# Substitutions in a minibinder against a TIR domain-containing protein

The target is a TIR domain-containing protein from Mesangiospermae.

Target sequence: MQRVLSTTTTAVAAVAAAAGTNIVRSSVSREMSGIRPRTWDVFINHRGVDTKRTIASLLYDRLTQLNLRPFLDNRSMEPGEQLVQSIASAIGSCKVGVALFSPRYSESYFCLQELALMVEAKKKVIPIFFDVKPSDLRAMACAAGCPPKEMLRFRRALEEASYTVGLTFDSTSGNWSDLVKTATDIIVKNMRVEESKGACTLRRTILHSID

Starting binder sequence: GAEELVDRLLEVAARLKASRGEDEEDEKEFARILKELFEKDPDALARRLNSPDMSDDERDDFFYGFRSAEDRGEISLEKQAKRVLEYFARYYSQ

This is the structural model for those sequences.
């Protein structure tokens, strides 16, 4: 089945993309300063209608129990915070992203935009294929219905994720406890790797500034 | 007209943001108005969102309402959205 992306979503996309780029740059600057750290460990990208009551919330709760700071839509926002700034800040500061792909994922402009932003910001994205296959993502990437530039961004992001080693899960036959445990272990492992890169970069910056 | 529909849409969006997206009836109303607006004049919303007179807060209200309705599944992909996408792509490529 082929689905087209919403143009209403794309009108929002053009404005959100411009704002998101600027906010990402600001958030990175503040992260480097360390003055007001608003860091997120994990950005959870998901389609709420498919995954909010299941894997997304289970994963959020598990990561929180480990004293990590996952971003999951309205659960991670304070009253009065602006949506675009919160999402862009979370993407800009997160150590890793998790993309929860699901049957209705590509119907959501915000899912696709968030995925594309994470890929463009060169974040490590761990795909979880919840009741979908990687090949389904490639079919989604071929869907028509958005301007060539936005479609290319989304297509590239979906294709990259479809070729990234991740987890697959069949909700009718799979072991939910094993899924959450394995996903958590993979997330923590990748966070350690990304933290190691950040520490190395900071050390190099300090040595350079001493000269 | 279309501009009145945009005004109503933004009003609902502001209520949704104030309630933190916890008003199911407002999410349904947002989606219904958006659908009617798209069918009537798919360019009207894009014109308003790009207007220099629109405040950043009003723009964020729209994003909040849209994401809230989308997350609940009230918004679906529409074939007519392609024209707004093409318009916006042309507009931002200048």
């Amino acid at each position: 089945m082929q689905r087209v992306l919403s143009t209403t979503t794309t009108a929002v996309a053009a404005v959100a993309a411009a704002a998101g780029t600027n906010i990402v740059r600001s958030s990175v600057s503040r992260e480097m300063s360390g003055i007001r750290p608003r860091t997120w460990d994990v950005f959870i990208n998901h389609r709420g209608v498919d995954t909010k009551r299941t894997i997304a919330s289970l994963l959020y709760d598990r990561l929180t129990q480990l004293n990590l700071r996952p971003f999951l839509d309205n659960r991670s926002m304070e009253p009065g915070e602006q949506l675009v700034q919160s999402i862009a800040s979370a993407i800009g500061s997160c150590k890793v992203g998790v993309a929860l792909f699901s049957p209705r994922y590509s119907e959501s402009y915000f899912c696709l935009q968030e995925l594309a932003l994470m890929v463009e910001a060169k974040k490590k994205v761990i795909p979880i294929f919840f009741d979908v296959k990687p090949s389904d993502l490639r079919a989604m990437a071929c869907a028509a219905g958005c301007p060539p530039k936005e479609m290319l961004r989304f297509r590239r992001a979906l294709e990259e994720a479809s070729y990234t080693v991740g987890l697959t899960f069949d909700s009718t036959s799979g072991n939910w406890s094993d899924l959450v445990k394995t996903a958590t272990d993979i997330i923590v492992k990748n966070m350690r790797v990304e933290e190691s890169k950040g520490a190395c970069t900071l050390r190099r910056t300090i040595l350079h500034s001493i000269d | 007209g279309a501009e009145e529909l945009v005004d109503r849409l933004l009003e609902v969006a502001a209520r949704l943001k104030a309630s933190r997206g916890e008003d199911e009836e407002d999410e349904k109303e947002f989606a219904r108005i958006l659908k009617e607006l798209f069918e009537k004049d798919p360019d009207a919303l894009a014109r308003r969102l790009n207007s220099p007179d629109m405040s950043d807060d009003e723009r964020d209200d729209f994003f909040y309402g849209f994401r809230s309705a989308e997350d609940r599944g009230e918004i679906s992909l529409e074939k007519q959205a392609k024209r707004v996408l093409e318009y916006f792509a042309r507009y931002y490529s200048q």

All structures and binding effects described here are predicted by a model, so experiments might show something different.

1. The first variant carries E70P, in helix 4 of the binder, and ranks far worse than the starting design. The glutamate hydrogen-bonds to target S108 and the backbone of Y109 and F110, while its own backbone bonds to target R47. With proline, the binder cannot be placed reliably on the target. Proline probably both removes this network and strains the helix.

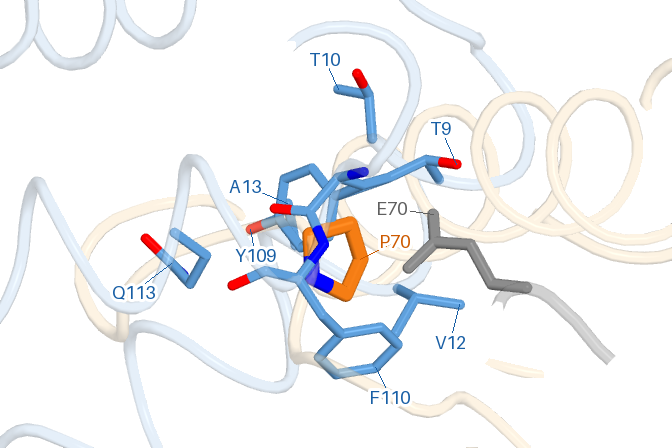
E70P laid onto the earlier pose near target Y109, F110 and Q113, with the old side chain gray, the new one orange and target residues blue. Here and below, any dashes link polar atoms that lie close in one sampled model; some don't hold up in repeat predictions, and the text doesn't count them.

2. With Y92F, in helix 5, predicted affinity rises sharply. The tyrosine has no stable contact, whereas the phenylalanine packs against target V84, Y109 and Q113. The binder shifts, and its L85 also reaches target G145. Removing the hydroxyl probably lets the ring settle on a largely nonpolar patch without burying a polar group. Y92F is carried forward.

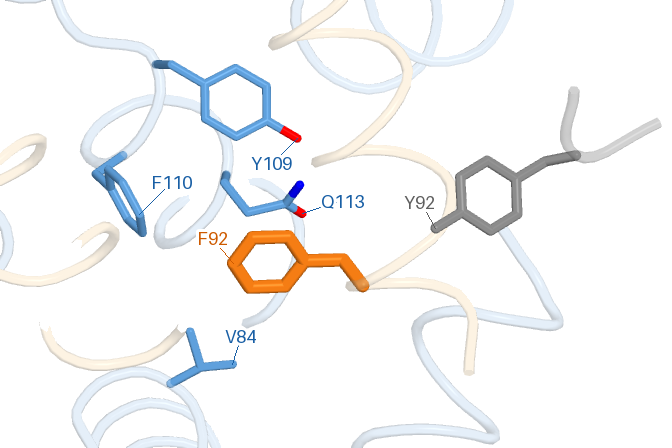
Y92F with target V84, Y109, F110 and Q113, the old binder laid onto the new pose.

3. L10F and A89S together score below the best design so far. Position 10, in helix 1, makes no lasting target contact with either side chain. In helix 5, A89 rests against target E150, and serine adds a hydrogen bond to it and a contact with target P147. These gains do not explain the decline, and neither substitution can be blamed alone.

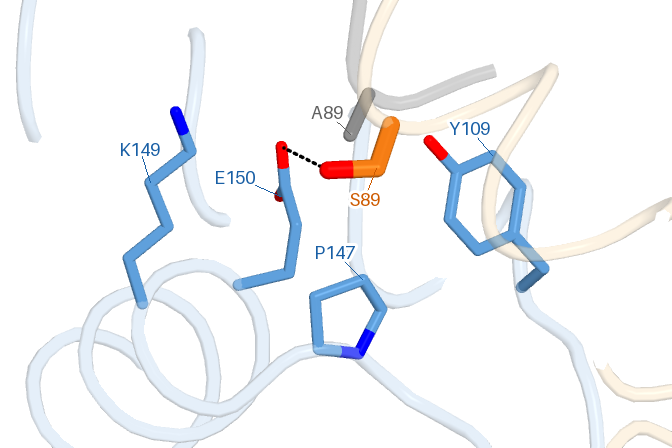
A89S with target Y109, P147, K149 and E150.

4. Predicted affinity falls steeply with K17L, in helix 1. The lysine only grazes target E81 and Q82, and leucine loses even that, although binder R67 gains a contact with target D73. The positive charge may be useful near the acidic target E81 or within the binder itself, but such light contacts hardly account for so large an effect.

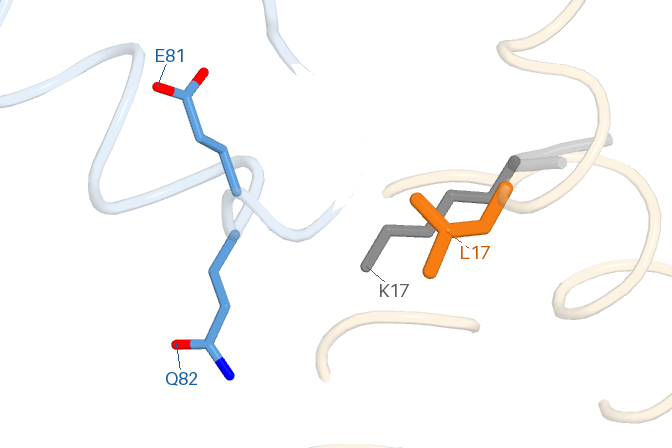
K17L with target E81 and Q82.

5. A variant combining Y64F, in helix 4, with L85F, in helix 5, ranks worse. Position 64 keeps its contact with target M77 but trades N74 for L83. Position 85 keeps target Y109 and C146 but trades G145 for P147. Both substitutions rearrange the packing, and this variant alone cannot separate their effects.

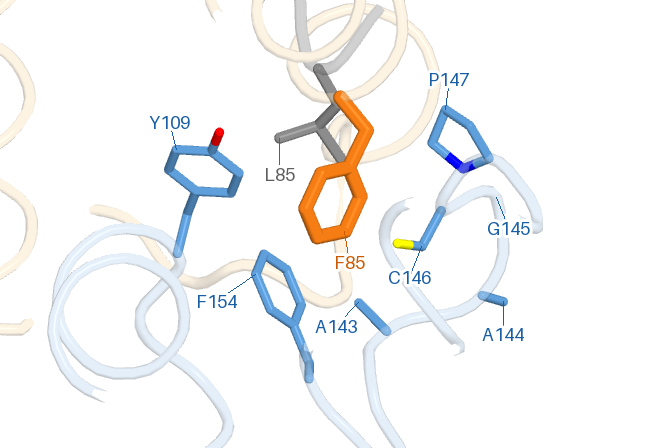
L85F with target Y109, G145, C146 and P147.

6. D71S, in helix 4, scores far below the best design so far. Serine preserves the main-chain hydrogen bond with target V49 but loses the aspartate's bond to the backbone of target G48. The binder moves, and helix 5 gains a contact with target F110 while losing others with V84, Q113 and G145. The aspartate's hydrogen bond seems to be worth more than any repulsion from nearby target D73.

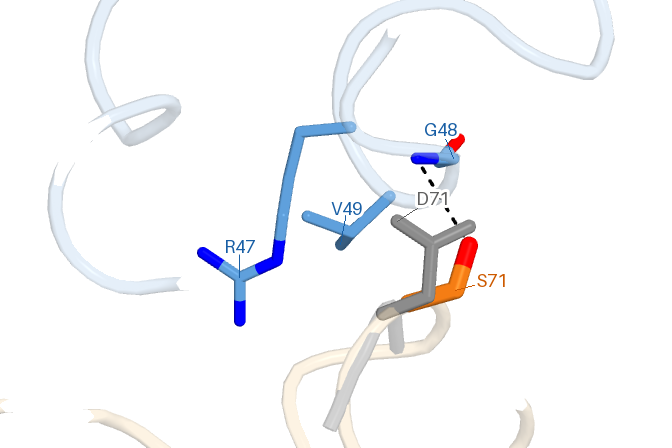
D71S with target R47, G48 and V49, the old binder laid onto the new pose.

7. When L85F is made alone, predicted affinity decreases. Leucine lies against target Y109, G145 and C146, but phenylalanine retains only Y109. A new contact between binder D71 and target G48 does not make up the difference. The rigid ring probably fits less well than leucine beside this target loop.

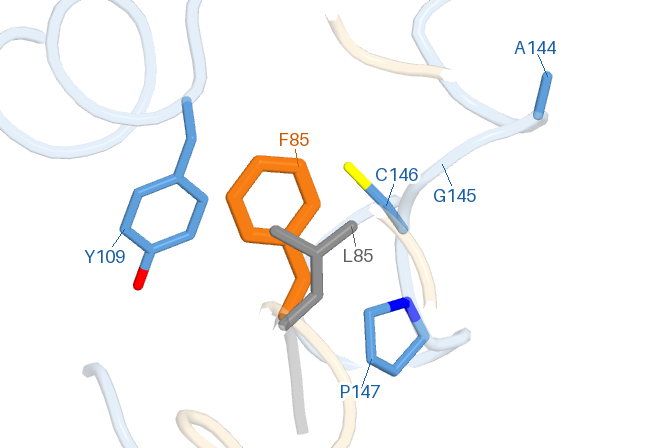
L85F beside target Y109 and the stretch from A144 to P147.

8. The F92V variant ranks far worse. Where phenylalanine packs against target V84, Y109 and Q113, valine merely brushes T9, V84, Q113 and L117, and the pose changes. Taken with the tyrosine result, this suggests that binder position 92 needs both a nonpolar tip and the reach of an aromatic ring.

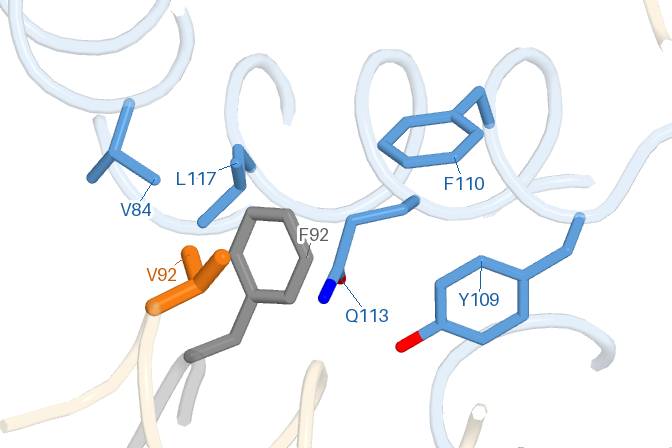
F92V with target V84, Y109, F110, Q113 and L117.

9. Y64F alone leaves predicted affinity about unchanged and is not carried forward. The ring still touches target N74 and M77 and adds L83, so the hydroxyl appears dispensable in this design. The result also points to L85F as the likely source of the decline in variant 5.

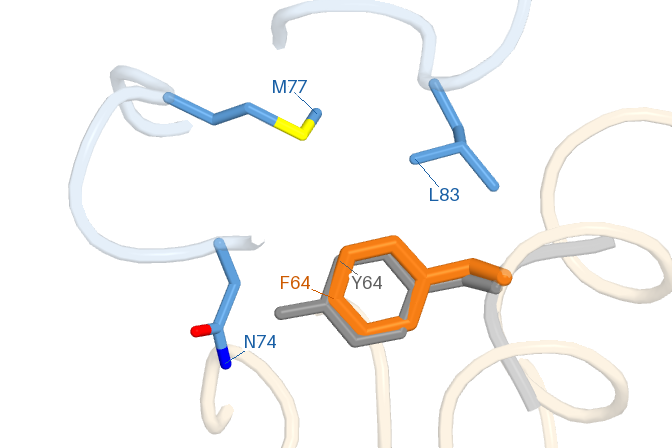
Y64F with target N74, M77 and L83.

10. E86D, in helix 5, scores below the best design so far. A glancing contact with target P147 gives way to an equally faint one with G145, and the shifted pose takes binder R72 away from the like charge of target R53. These contacts offer no clear explanation. One possibility is that aspartate, a poorer helix former than glutamate, unsettles the helix.

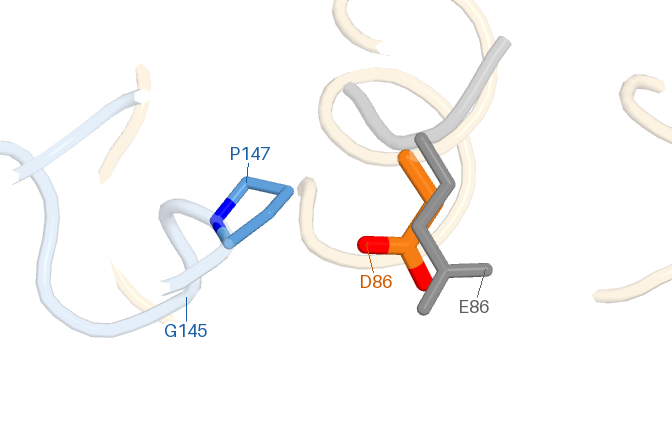
E86D with target G145 and P147.

11. Pairing L77F, in the loop before helix 5, with L85F makes predicted affinity fall sharply. L77 only skims target A143, whereas F77 forms a main-chain hydrogen bond with target E107 and packs against E107, S108, Y109, L112 and C146. Helix 5, however, loosens: F85 scarcely reaches target G145, binder A89 leaves target E150, and binder Y91 and F92 leave target V84. These losses may outweigh the gains in the loop.

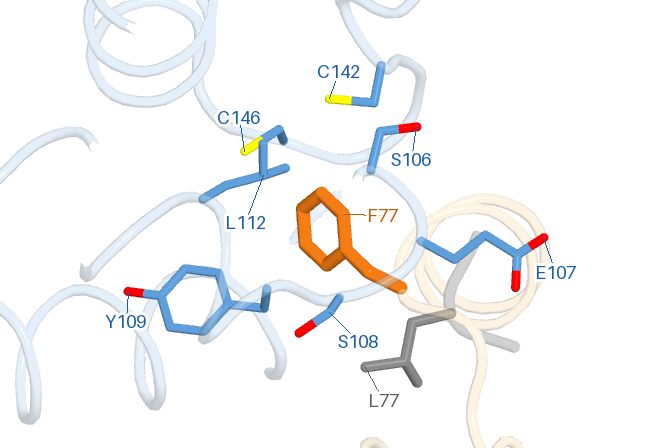
L77F with target E107, S108, Y109, L112 and C146, the old binder laid onto the new pose.

12. D57R and D60G, both in helix 4, together rank far worse. D57 hydrogen-bonds to target Q82, while D60 packs against target Q82 and L83 and bonds to the L83 backbone. Neither replacement holds a contact, and the binder shifts. The lost bonds are a plausible cause, and glycine may also weaken the helix, but each substitution's share is unknown.

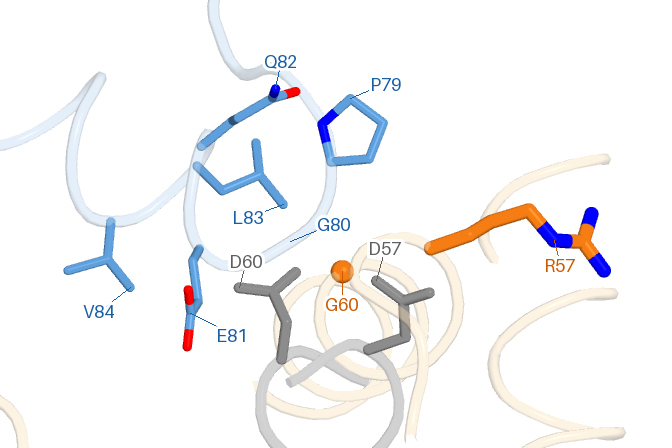
D57R and D60G with target E81, Q82, L83 and V84.

13. With E11A and L77F, predicted affinity increases, and both substitutions are carried forward. Position 11, in helix 1, has no persistent target contact before or after. F77 replaces leucine's faint touch on target A143 with packing against S108, Y109, L112, A143, C146, M151 and F154, plus a main-chain hydrogen bond with E107. In the adjusted pose, binder E78 meets target A143, while binder Y64 and L85 lose target M77 and Y109, respectively. Filling this largely hydrophobic pocket is the likeliest source of the gain, although E11A may contribute. The contrast with variant 11 suggests that F77 works better with leucine at position 85.

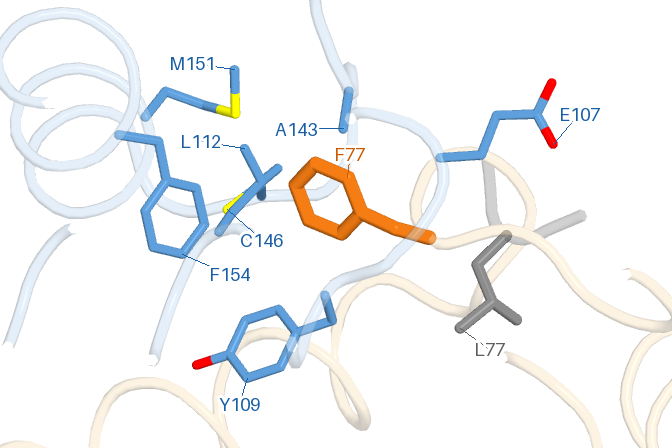
L77F with target Y109, L112, A143, C146, M151 and F154, the old binder laid onto the new pose.

14. The charge reversal R72E, in helix 4, scores far below the best design so far. Arginine sits close to the like charge of target R53, and glutamate forms salt bridges with target K52 and R53, which looks favorable locally. Yet the binder shifts, and its F63, E78 and L85 lose target F110, A143 and G145, respectively. The new attraction may draw it away from more valuable packing.

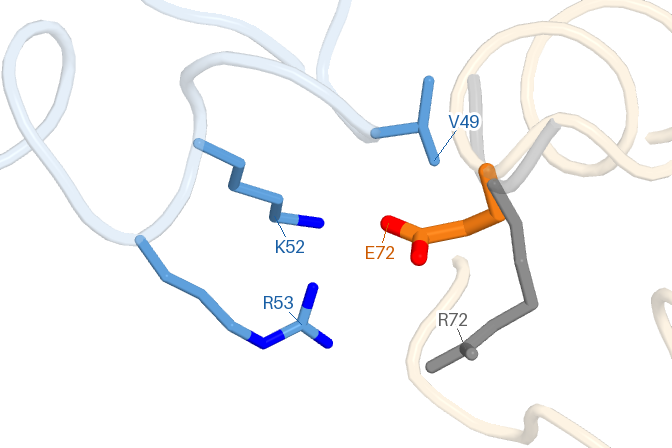
R72E with target V49, K52 and R53.

15. E70F brings a large decrease in predicted affinity. The ring lies against target Y109 and F110, but all the glutamate's hydrogen bonds to the target disappear. Binder K17 and R20 find new bonds to the target backbone as the pose changes, while binder F63 loses target V84 and F110, and binder R67 loses target I87. Despite its aromatic neighbors, this site apparently calls for a hydrogen-bond acceptor.

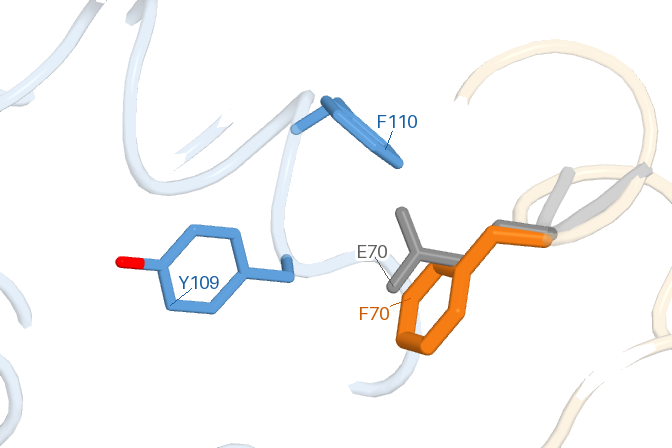
E70F with target Y109 and F110, the old binder laid onto the new pose.

16. K82E, in helix 5, ranks far worse. Both side chains touch target G145, so the direct contact does not explain the difference. The binder moves, gaining a bond from its R20 to the backbone of target M77, but its E78 and L85 part from target A143 and G145. Added negative charge near binder E78 and E86 may disturb this end of the helix.

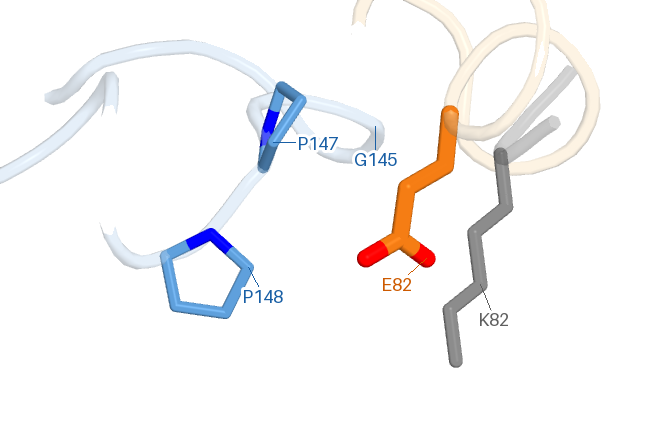
K82E with target G145, P147 and P148.

17. Predicted affinity falls a long way with Y91W, also in helix 5. Tyrosine packs against target V84, which tryptophan hardly touches. The shifted binder gains contacts with target M77 but loses those of its F63, G73 and L85 with target F110, R104 and G145, respectively. The larger ring probably cannot be accommodated without displacing the binder.

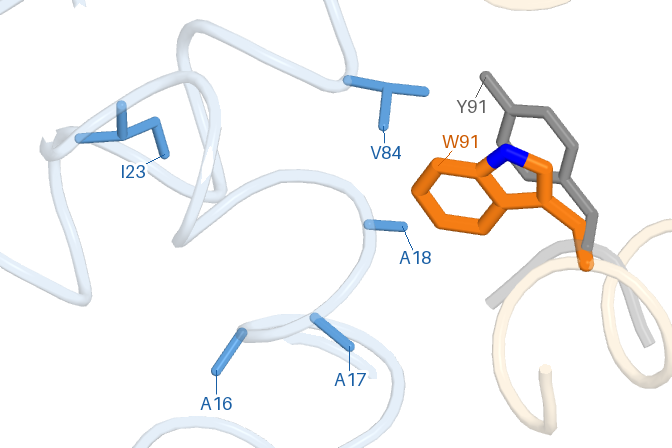
Y91W with target A16, A17, A18, I23 and V84.

18. E70D, combined with the loop substitution S76T, scores far below the best design so far. Aspartate keeps the bonds to target R47 and S108 but not those to the backbone of Y109 and F110. Threonine loses serine's contact with target E107, and neighboring binder F77 loses its bond to E107 and its packing against target L112. Aspartate may be too short, or branched threonine may distort the loop, and the two effects cannot be separated.

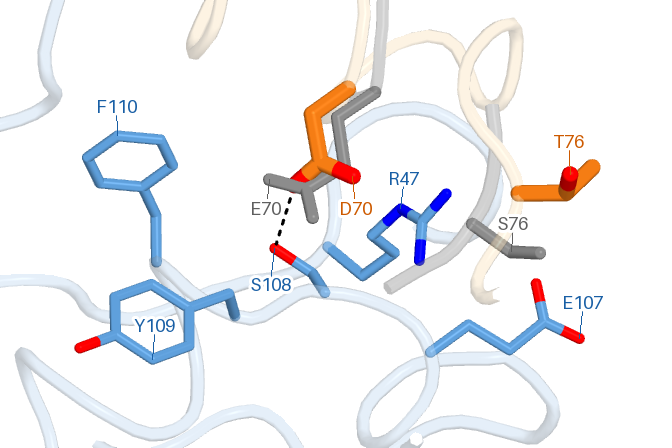
E70D and S76T with target R47, E107, S108, Y109 and F110.

The best design overall is variant 13, which carries E11A, L77F and Y92F. It ranks far better than the starting design, and its interface is predicted with confidence.

Final binder sequence: GAEELVDRLLAVAARLKASRGEDEEDEKEFARILKELFEKDPDALARRLNSPDMSDDERDDFFYGFRSAEDRGEISFEKQAKRVLEYFARYFSQ

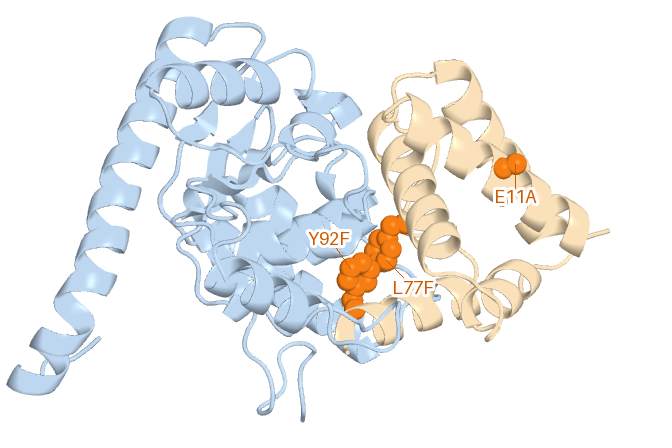
The final complex, with the target pale blue, the binder pale orange and the side chains that differ from the start as orange spheres.

Against this target, the predictions favor hydrophobic packing around a precise polar anchor. Phenylalanine at binder position 92 covers target V84, Y109, F110 and Q113, where tyrosine and valine do far worse. Phenylalanine at binder position 77 fills the pocket lined by target Y109, L112, C146, M151 and F154, although its benefit appears only in combination with E11A. Helix 5 does better with leucine than phenylalanine at 85, and with tyrosine than tryptophan at 91.

The anchor lies in helix 4. The predictions favor glutamate at 70, long enough to reach the backbone of target Y109 and F110, and aspartate at 71, bonded to the backbone of target G48. Binder D60 similarly holds the backbone of target L83, though it is altered only together with D57. Binder F63 and F66 pack against target F110, and binder R67 forms a salt bridge with target E114, but no variant tests them.

The predictions disfavor removing these hydrogen bonds to the target backbone, reversing the charges of binder R72 or K82, and replacing binder K17 with leucine or E86 with aspartate. They favor side chains that fit their own site while leaving the rest of the binder seated, since even a new salt bridge can accompany a large loss in predicted affinity.